User: The target is a cupin type-2 domain-containing protein from bacteria.

Target sequence: MLTRTLSDCEEFVAGDHTVLRELLHPDKQAAKVGYSLAHGKLAAGRRSKWHVLKSSEVYYFIAGEGTFAIDGERCSVTAGSMVYVPPGAKQSLENTGTGDVEFLCLVDPAWRMEDESILE

Starting minibinder: QTGEEILRDFLRRLAASEEHQPYYQWYHMMVPAYIRIAAETDEREREELKARLLRAIRFFQRKMASDGFNSPLAREFFEVLARLLQ

Modelled complex:
Amino acid sequence: MLTRTLSDCEEFVAGDHTVLRELLHPDKQAAKVGYSLAHGKLAAGRRSKWHVLKSSEVYYFIAGEGTFAIDGERCSVTAGSMVYVPPGAKQSLENTGTGDVEFLCLVDPAWRMEDESILE
Amino acid sequence: QTGEEILRDFLRRLAASEEHQPYYQWYHMMVPAYIRIAAETDEREREELKARLLRAIRFFQRKMASDGFNSPLAREFFEVLARLLQ
Repeated sequence: MLTRTLSDCEEFVAGDHTVLRELLHPDKQAAKVGYSLAHGKLAAGRRSKWHVLKSSEVYYFIAGEGTFAIDGERCSVTAGSMVYVPPGAKQSLENTGTGDVEFLCLVDPAWRMEDESILE
Repeated sequence: QTGEEILRDFLRRLAASEEHQPYYQWYHMMVPAYIRIAAETDEREREELKARLLRAIRFFQRKMASDGFNSPLAREFFEVLARLLQ
């Protein structure tokens, strides 16, 4: 059985300035999946840097309030919101609430550093 | 001293270095990938994992070169990691 608990995952600041903990990655755990899964958060008053991934990305929001931007489109996000980011799309998340915005990120193919470009 | 212990010592030195902070998440991600490779008993899977990590290393080195970043500590890290992957 493969299981990981969030509190056992090391926290790090990603290139877009979100704070992440990686839960599952096929290059790091013996799991037969093509995707990776991370938990992320963004403090009140902060915005992630604009960035692009070659992979597709799905955000599922657990807590907080924010504005998600994909290229020229924007939407509000709250707990229970899902955002699909197509491969190659420019993306940015802004925390518009008073607490942390928390989310899961599913990245397919699994996230790799060579697939990310930070635009700022 | 194990490969894991050696690499974690490098991470502590890199974490203490201000000039490496823009790259720290990339160094940090390589250590769990090495640990998985070192523990993998299936030779075919181990070689595939090695190939992926080597591609990530080459990309990282090119990015540092493109940024004009040159560091003895970075060179030591990559030399040790390459030796551990042999």

Model: All structures and binding outcomes here are computer predictions, not measurements.

User: What does R36L+F59Y do to the binder in the first trial?

Model: R36 lies against target D27 through A30 and hydrogen-bonds to the backbone of target P26 and Q29, while F59 touches target M113 and E114. The variant ranks far lower, with no reliable pose. Leucine cannot make arginine's hydrogen bonds, a plausible cause, though F59Y may contribute.

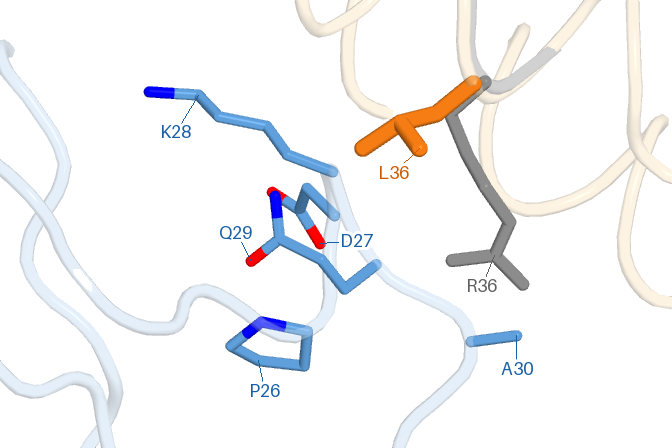
R36L overlaid on the parent's pose near target P26 through A30, with the old side chain gray, the new one orange and target residues blue. Here and below, any dashes link polar atoms that lie close in one sampled model; the text follows the consensus of the predictions, so the two can differ.

User: What about W26F+R36A?

Model: W26 rests on target M113, and R36 holds the target's P26 to A30 loop. This pair also ranks far lower and cannot be placed with confidence. Losing R36 is the common thread, but neither trial isolates it.

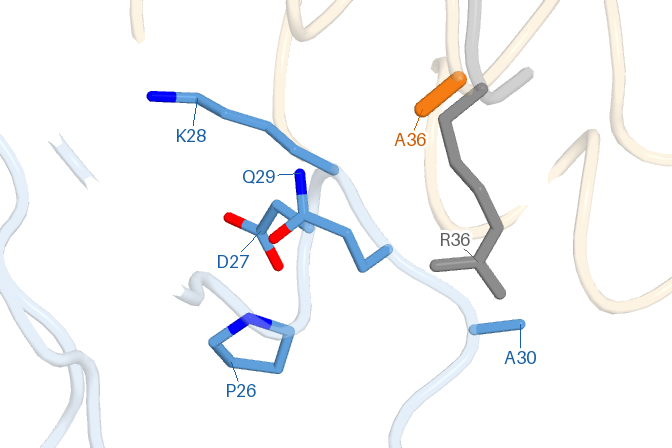
R36A beside target P26 through A30.

User: And W26I+M29N?

Model: W26 contacts target M113, and M29 contacts target F12 and W111. The design ranks far lower, its placement uncertain. Two smaller side chains probably cover this hydrophobic patch less well.

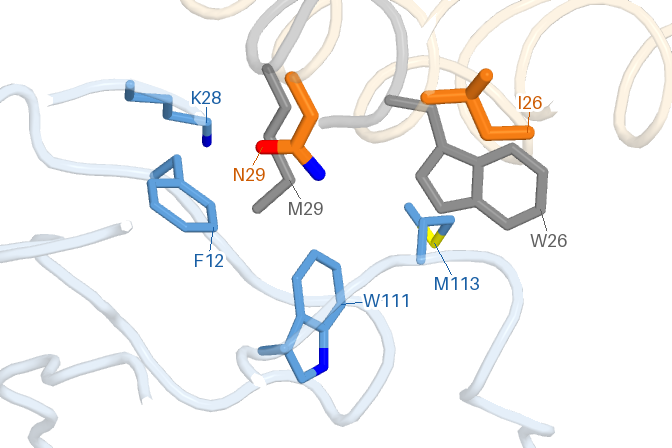
M29N and W26I with target F12, K28, W111 and M113.

User: How does Q25L fare?

Model: Q25 sits against target F12 and A14 and hydrogen-bonds to the backbone of target G15. Leucine ranks far lower, and no dependable complex emerges. A wholly nonpolar side chain may be ill suited to this stretch of target backbone.

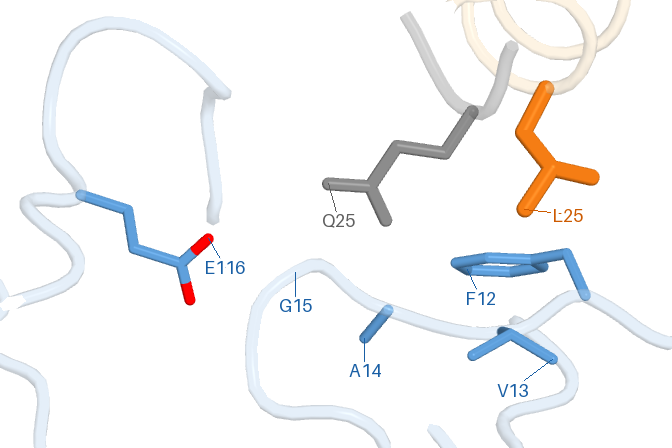
Q25L near target F12 through G15.

User: What happens with L49N?

Model: L49, on the binder's third helix, touches target D27. The mutation ranks far lower and leaves the pose unresolved. Leucine may support local packing, but that contact alone hardly explains the drop.

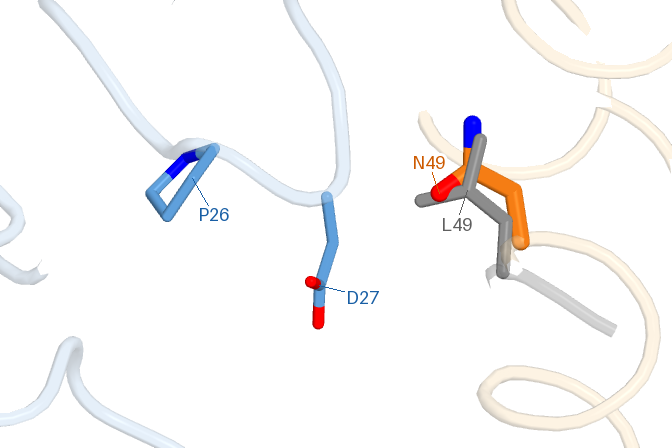
L49N beside target P26 and D27.

User: And M29H?

Model: M29, on the second helix, lies against target F12 and W111. Histidine ranks far higher, and this variant becomes the parent sequence. H29 touches target H25, K28, W111 and M113, hydrogen-bonding to that lysine. Binder Y24 gains a hydrogen bond to target E10 and contact with target F12, while binder Q25 reaches target W111. A ring with a polar group seems to suit this boundary between a charged loop and hydrophobic residues.

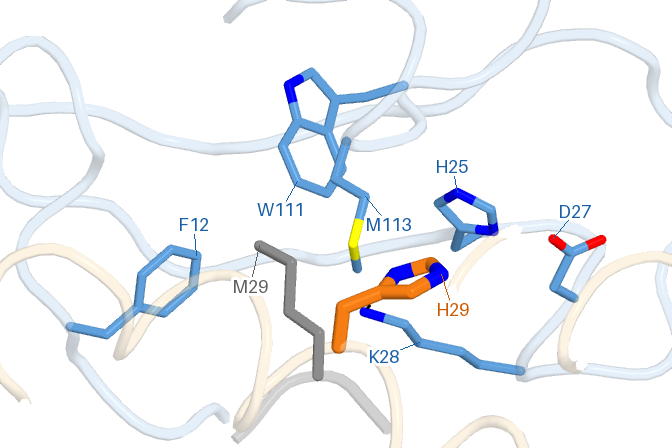
M29H among target F12, H25, D27, K28, W111 and M113.

User: What does W26Y+P32G do?

Model: W26 now touches target W111 and M113, and P32 meets target K28. The pair ranks higher, so both mutations join M29H in the parent sequence. Y26 keeps both partners, G32 only grazes target D27 and K28, and binder M30 leaves target M113. Removing a proline may relax the helix, or the smaller ring may fit better; the trial cannot separate them.

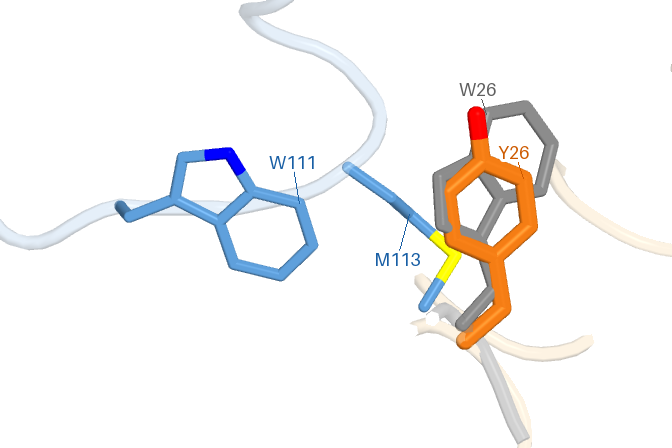
W26Y against target W111 and M113.

User: How about A56Y?

Model: A56, on the third helix, contacts target M113. With tyrosine, the design ranks far lower. Y56 reaches target R112 and M113, but binder H29 loses target W111 and binder L49 loses target D27. The bulky ring probably nudges the surfaces out of alignment.

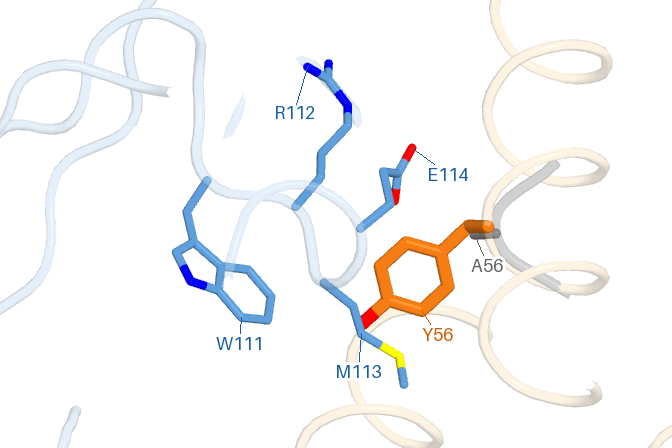
A56Y near target W111 through E114.

User: And F60D?

Model: F60 also rests on target M113. Aspartate ranks lower. It still touches the methionine, but a short, charged side chain is likely a poor partner for that nonpolar surface.

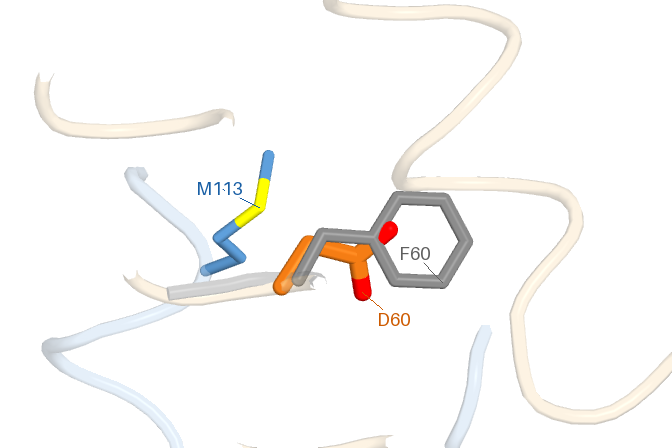
F60D beside target M113.

User: What comes of Y26P?

Model: Y26 spans target W111 and M113. This variant ranks lower. The proline keeps only M113, binder Q25 loses its hydrogen bond to target G15, and binder A56 leaves target M113. Besides removing the aromatic ring, proline may distort the helix.

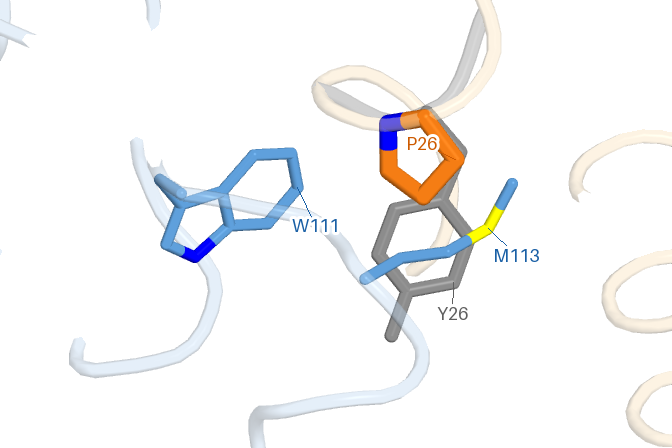
Y26P with target W111 and M113.

User: And Y24F?

Model: Y24 touches target E10 and F12, hydrogen-bonding to the glutamate. The ranking is about the same, and the parent sequence stays. F24 retains only the contact with target F12, suggesting that the hydroxyl is dispensable.

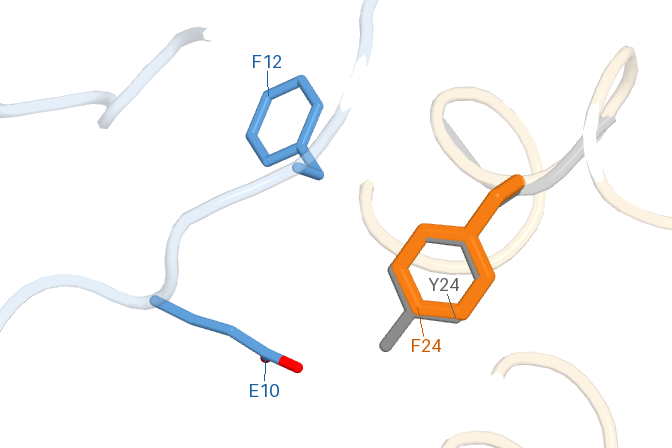
Y24F beside target E10 and F12.

User: How does R52K+F59L compare?

Model: R52 forms a salt bridge with target D27 and lies against the like-charged target R112; F59 covers target M113 and E114. Together the mutations rank lower. K52 keeps the salt bridge, but L59 touches only target E114. Target D27 gains a hydrogen bond from binder H29 while losing binder R36 and L49, and binder Q25 loses its bond to target G15. Reduced cover of M113 is a plausible cause, though neither mutation is tested alone.

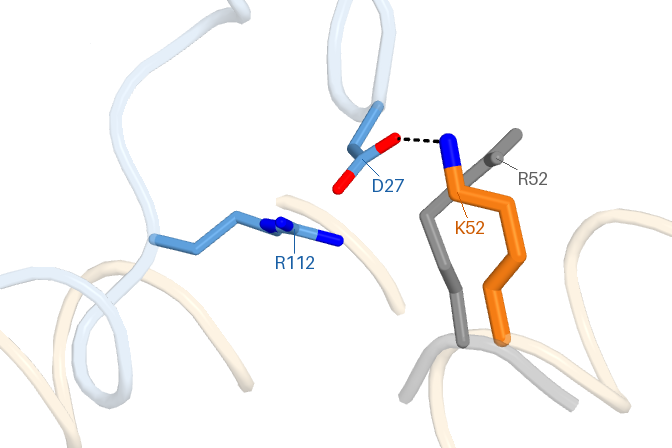
R52K with target D27 and R112.

User: What about H28Y+A56E?

Model: H28 hydrogen-bonds to target E10 and touches target F12, while A56 meets target M113. The variant ranks roughly level and is not kept. Y28 keeps both partners without the hydrogen bond. E56 still touches target M113 and forms a salt bridge with target R112, but sits near the target's acidic D27 and E114, so attraction and repulsion may cancel. Binder L49 loses target D27.

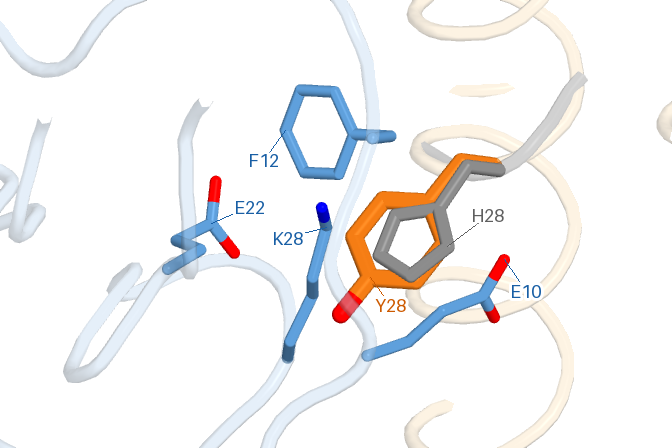
H28Y among target E10, F12, E22 and K28.

User: And Q25H+R52N?

Model: Q25 contacts target F12, A14 and W111 and bonds to target G15; R52 pairs with target D27 beside target R112. The rank barely moves, leaving the parent sequence in place. Binder H25 keeps the packing without the backbone bond, N52 hydrogen-bonds to target D27, and binder R55 gains a salt bridge with target E114. These polar replacements seem tolerated, perhaps because new interactions offset lost ones.

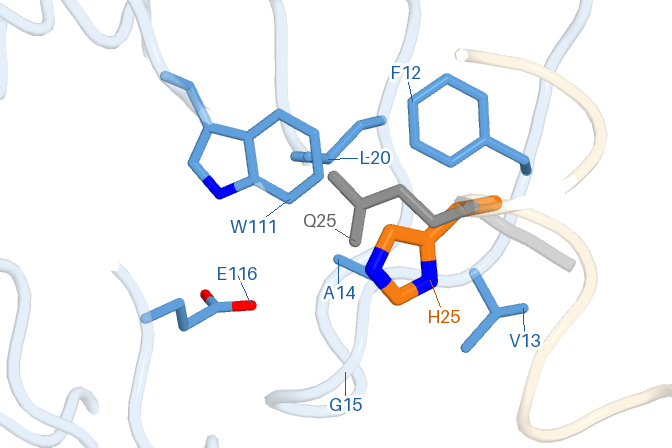
Q25H near target F12, A14, G15 and W111.

User: What does H28Y+H29Y give?

Model: H28 contacts target E10 and F12, and H29 contacts target H25, K28, W111 and M113. The result is a near tie, so neither mutation carries forward. Y28 again packs without its hydrogen bond. Y29 touches target H25, D27 and M113, now hydrogen-bonding to the aspartate, which fits a preference for a polar aromatic here.

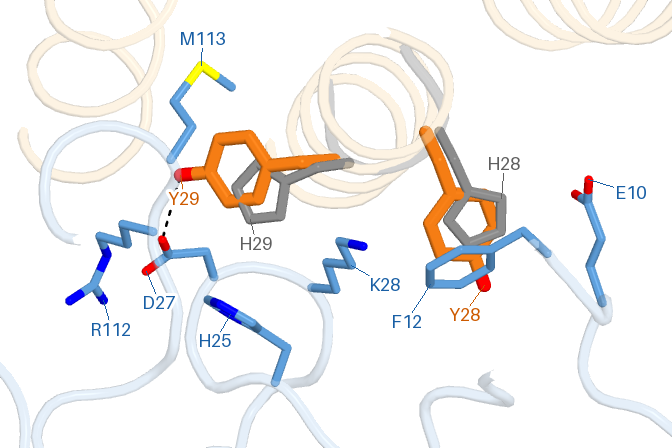
H29Y and H28Y with target E10, F12, H25, D27, K28 and M113.

User: How about L49P?

Model: L49 leans on target D27. Proline ranks lower and makes no lasting target contact. Binder R36 loses target D27 and binder A56 loses target M113, although binder H29 gains a hydrogen bond to that aspartate. A disturbed third helix could explain these scattered shifts.

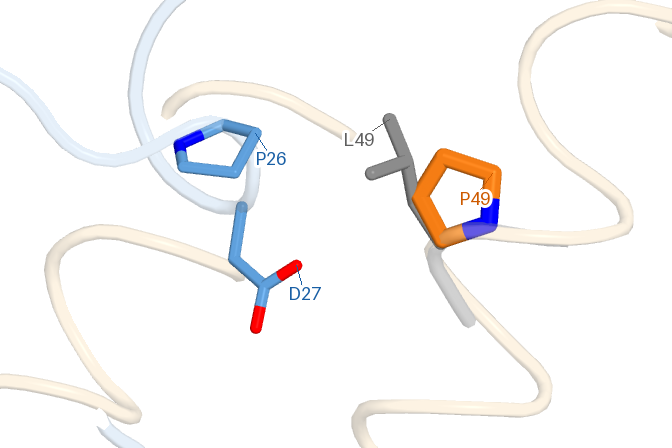
L49P near target P26 and D27.

User: And L11M+Y26M?

Model: L11, on the first helix, just brushes target E10, while Y26 lies on target W111 and M113. The combination ranks lower. M11 has no stable target contact, M26 keeps only target M113, and binder H29 picks up target D27. As with Y26P, losing the ring against W111 may matter, but an effect of L11M cannot be excluded.

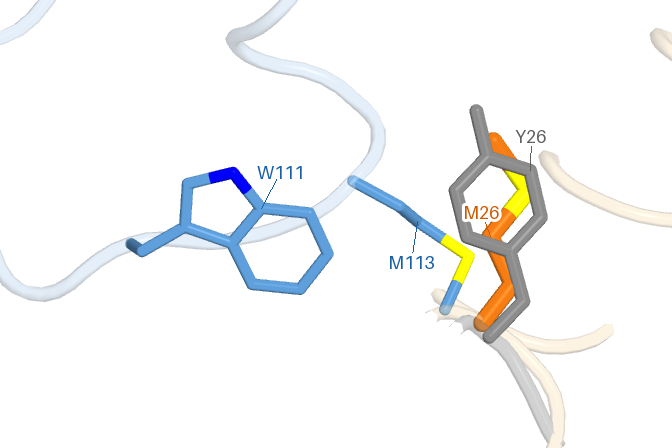
Y26M beside target W111 and M113.

User: What happens with R52H?

Model: R52 makes its salt bridge with target D27 while touching target R112. Histidine ranks about equally, and the parent sequence is retained. H52 touches both residues without the salt bridge. That bridge may add little, or its loss may be balanced by less repulsion from R112.

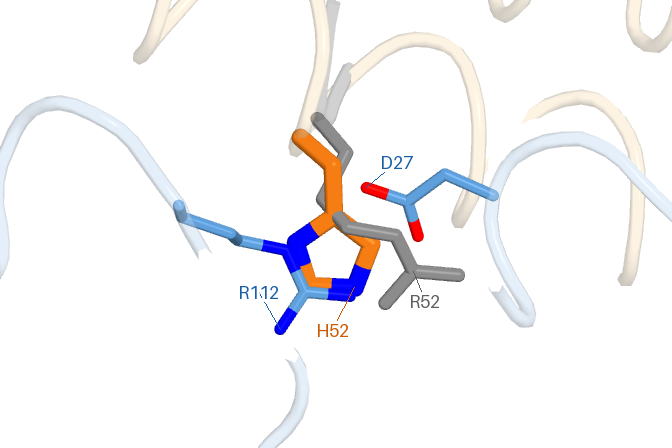
R52H with target D27 and R112.

User: Which design ranks highest overall?

Model: The one carrying W26Y+M29H+P32G, which ranks far higher than the start and has a confidently predicted interface.

Its sequence: QTGEEILRDFLRRLAASEEHQPYYQYYHHMVGAYIRIAAETDEREREELKARLLRAIRFFQRKMASDGFNSPLAREFFEVLARLLQ

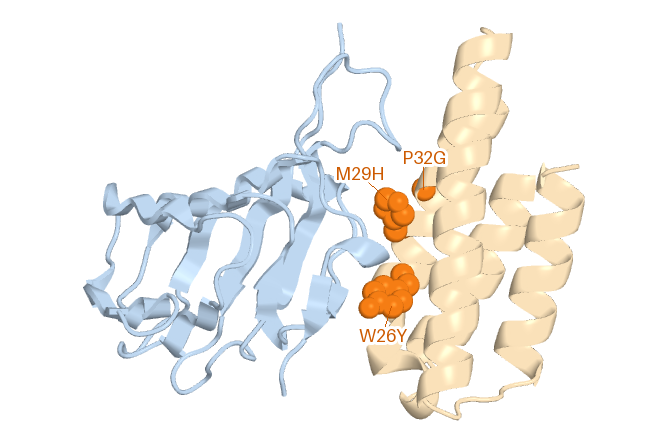
The whole final complex, with the target pale blue, the binder pale orange and side chains that differ from the start as orange spheres.

User: What does this target want from a binder?

Model: The predictions favor two helices covering target F12, W111 and M113 while offering polar groups to the target's H25 to A30 loop. The clearest preference is a polar aromatic at binder position 29: histidine, with tyrosine comparable alongside H28Y. They also favor tyrosine at 26 together with glycine at 32, a polar residue that packs well at 25, and leucine at 49. Binder F60 suits target M113, and binder R36 and F59 look worth keeping, though both change only in paired mutations. Binder positions 24, 28 and 52 appear more forgiving.

On the binder, the predictions disfavor leucine at 25, asparagine at 49, a bulky ring at 56, a negative charge at 60, and proline at helical positions 26 and 49.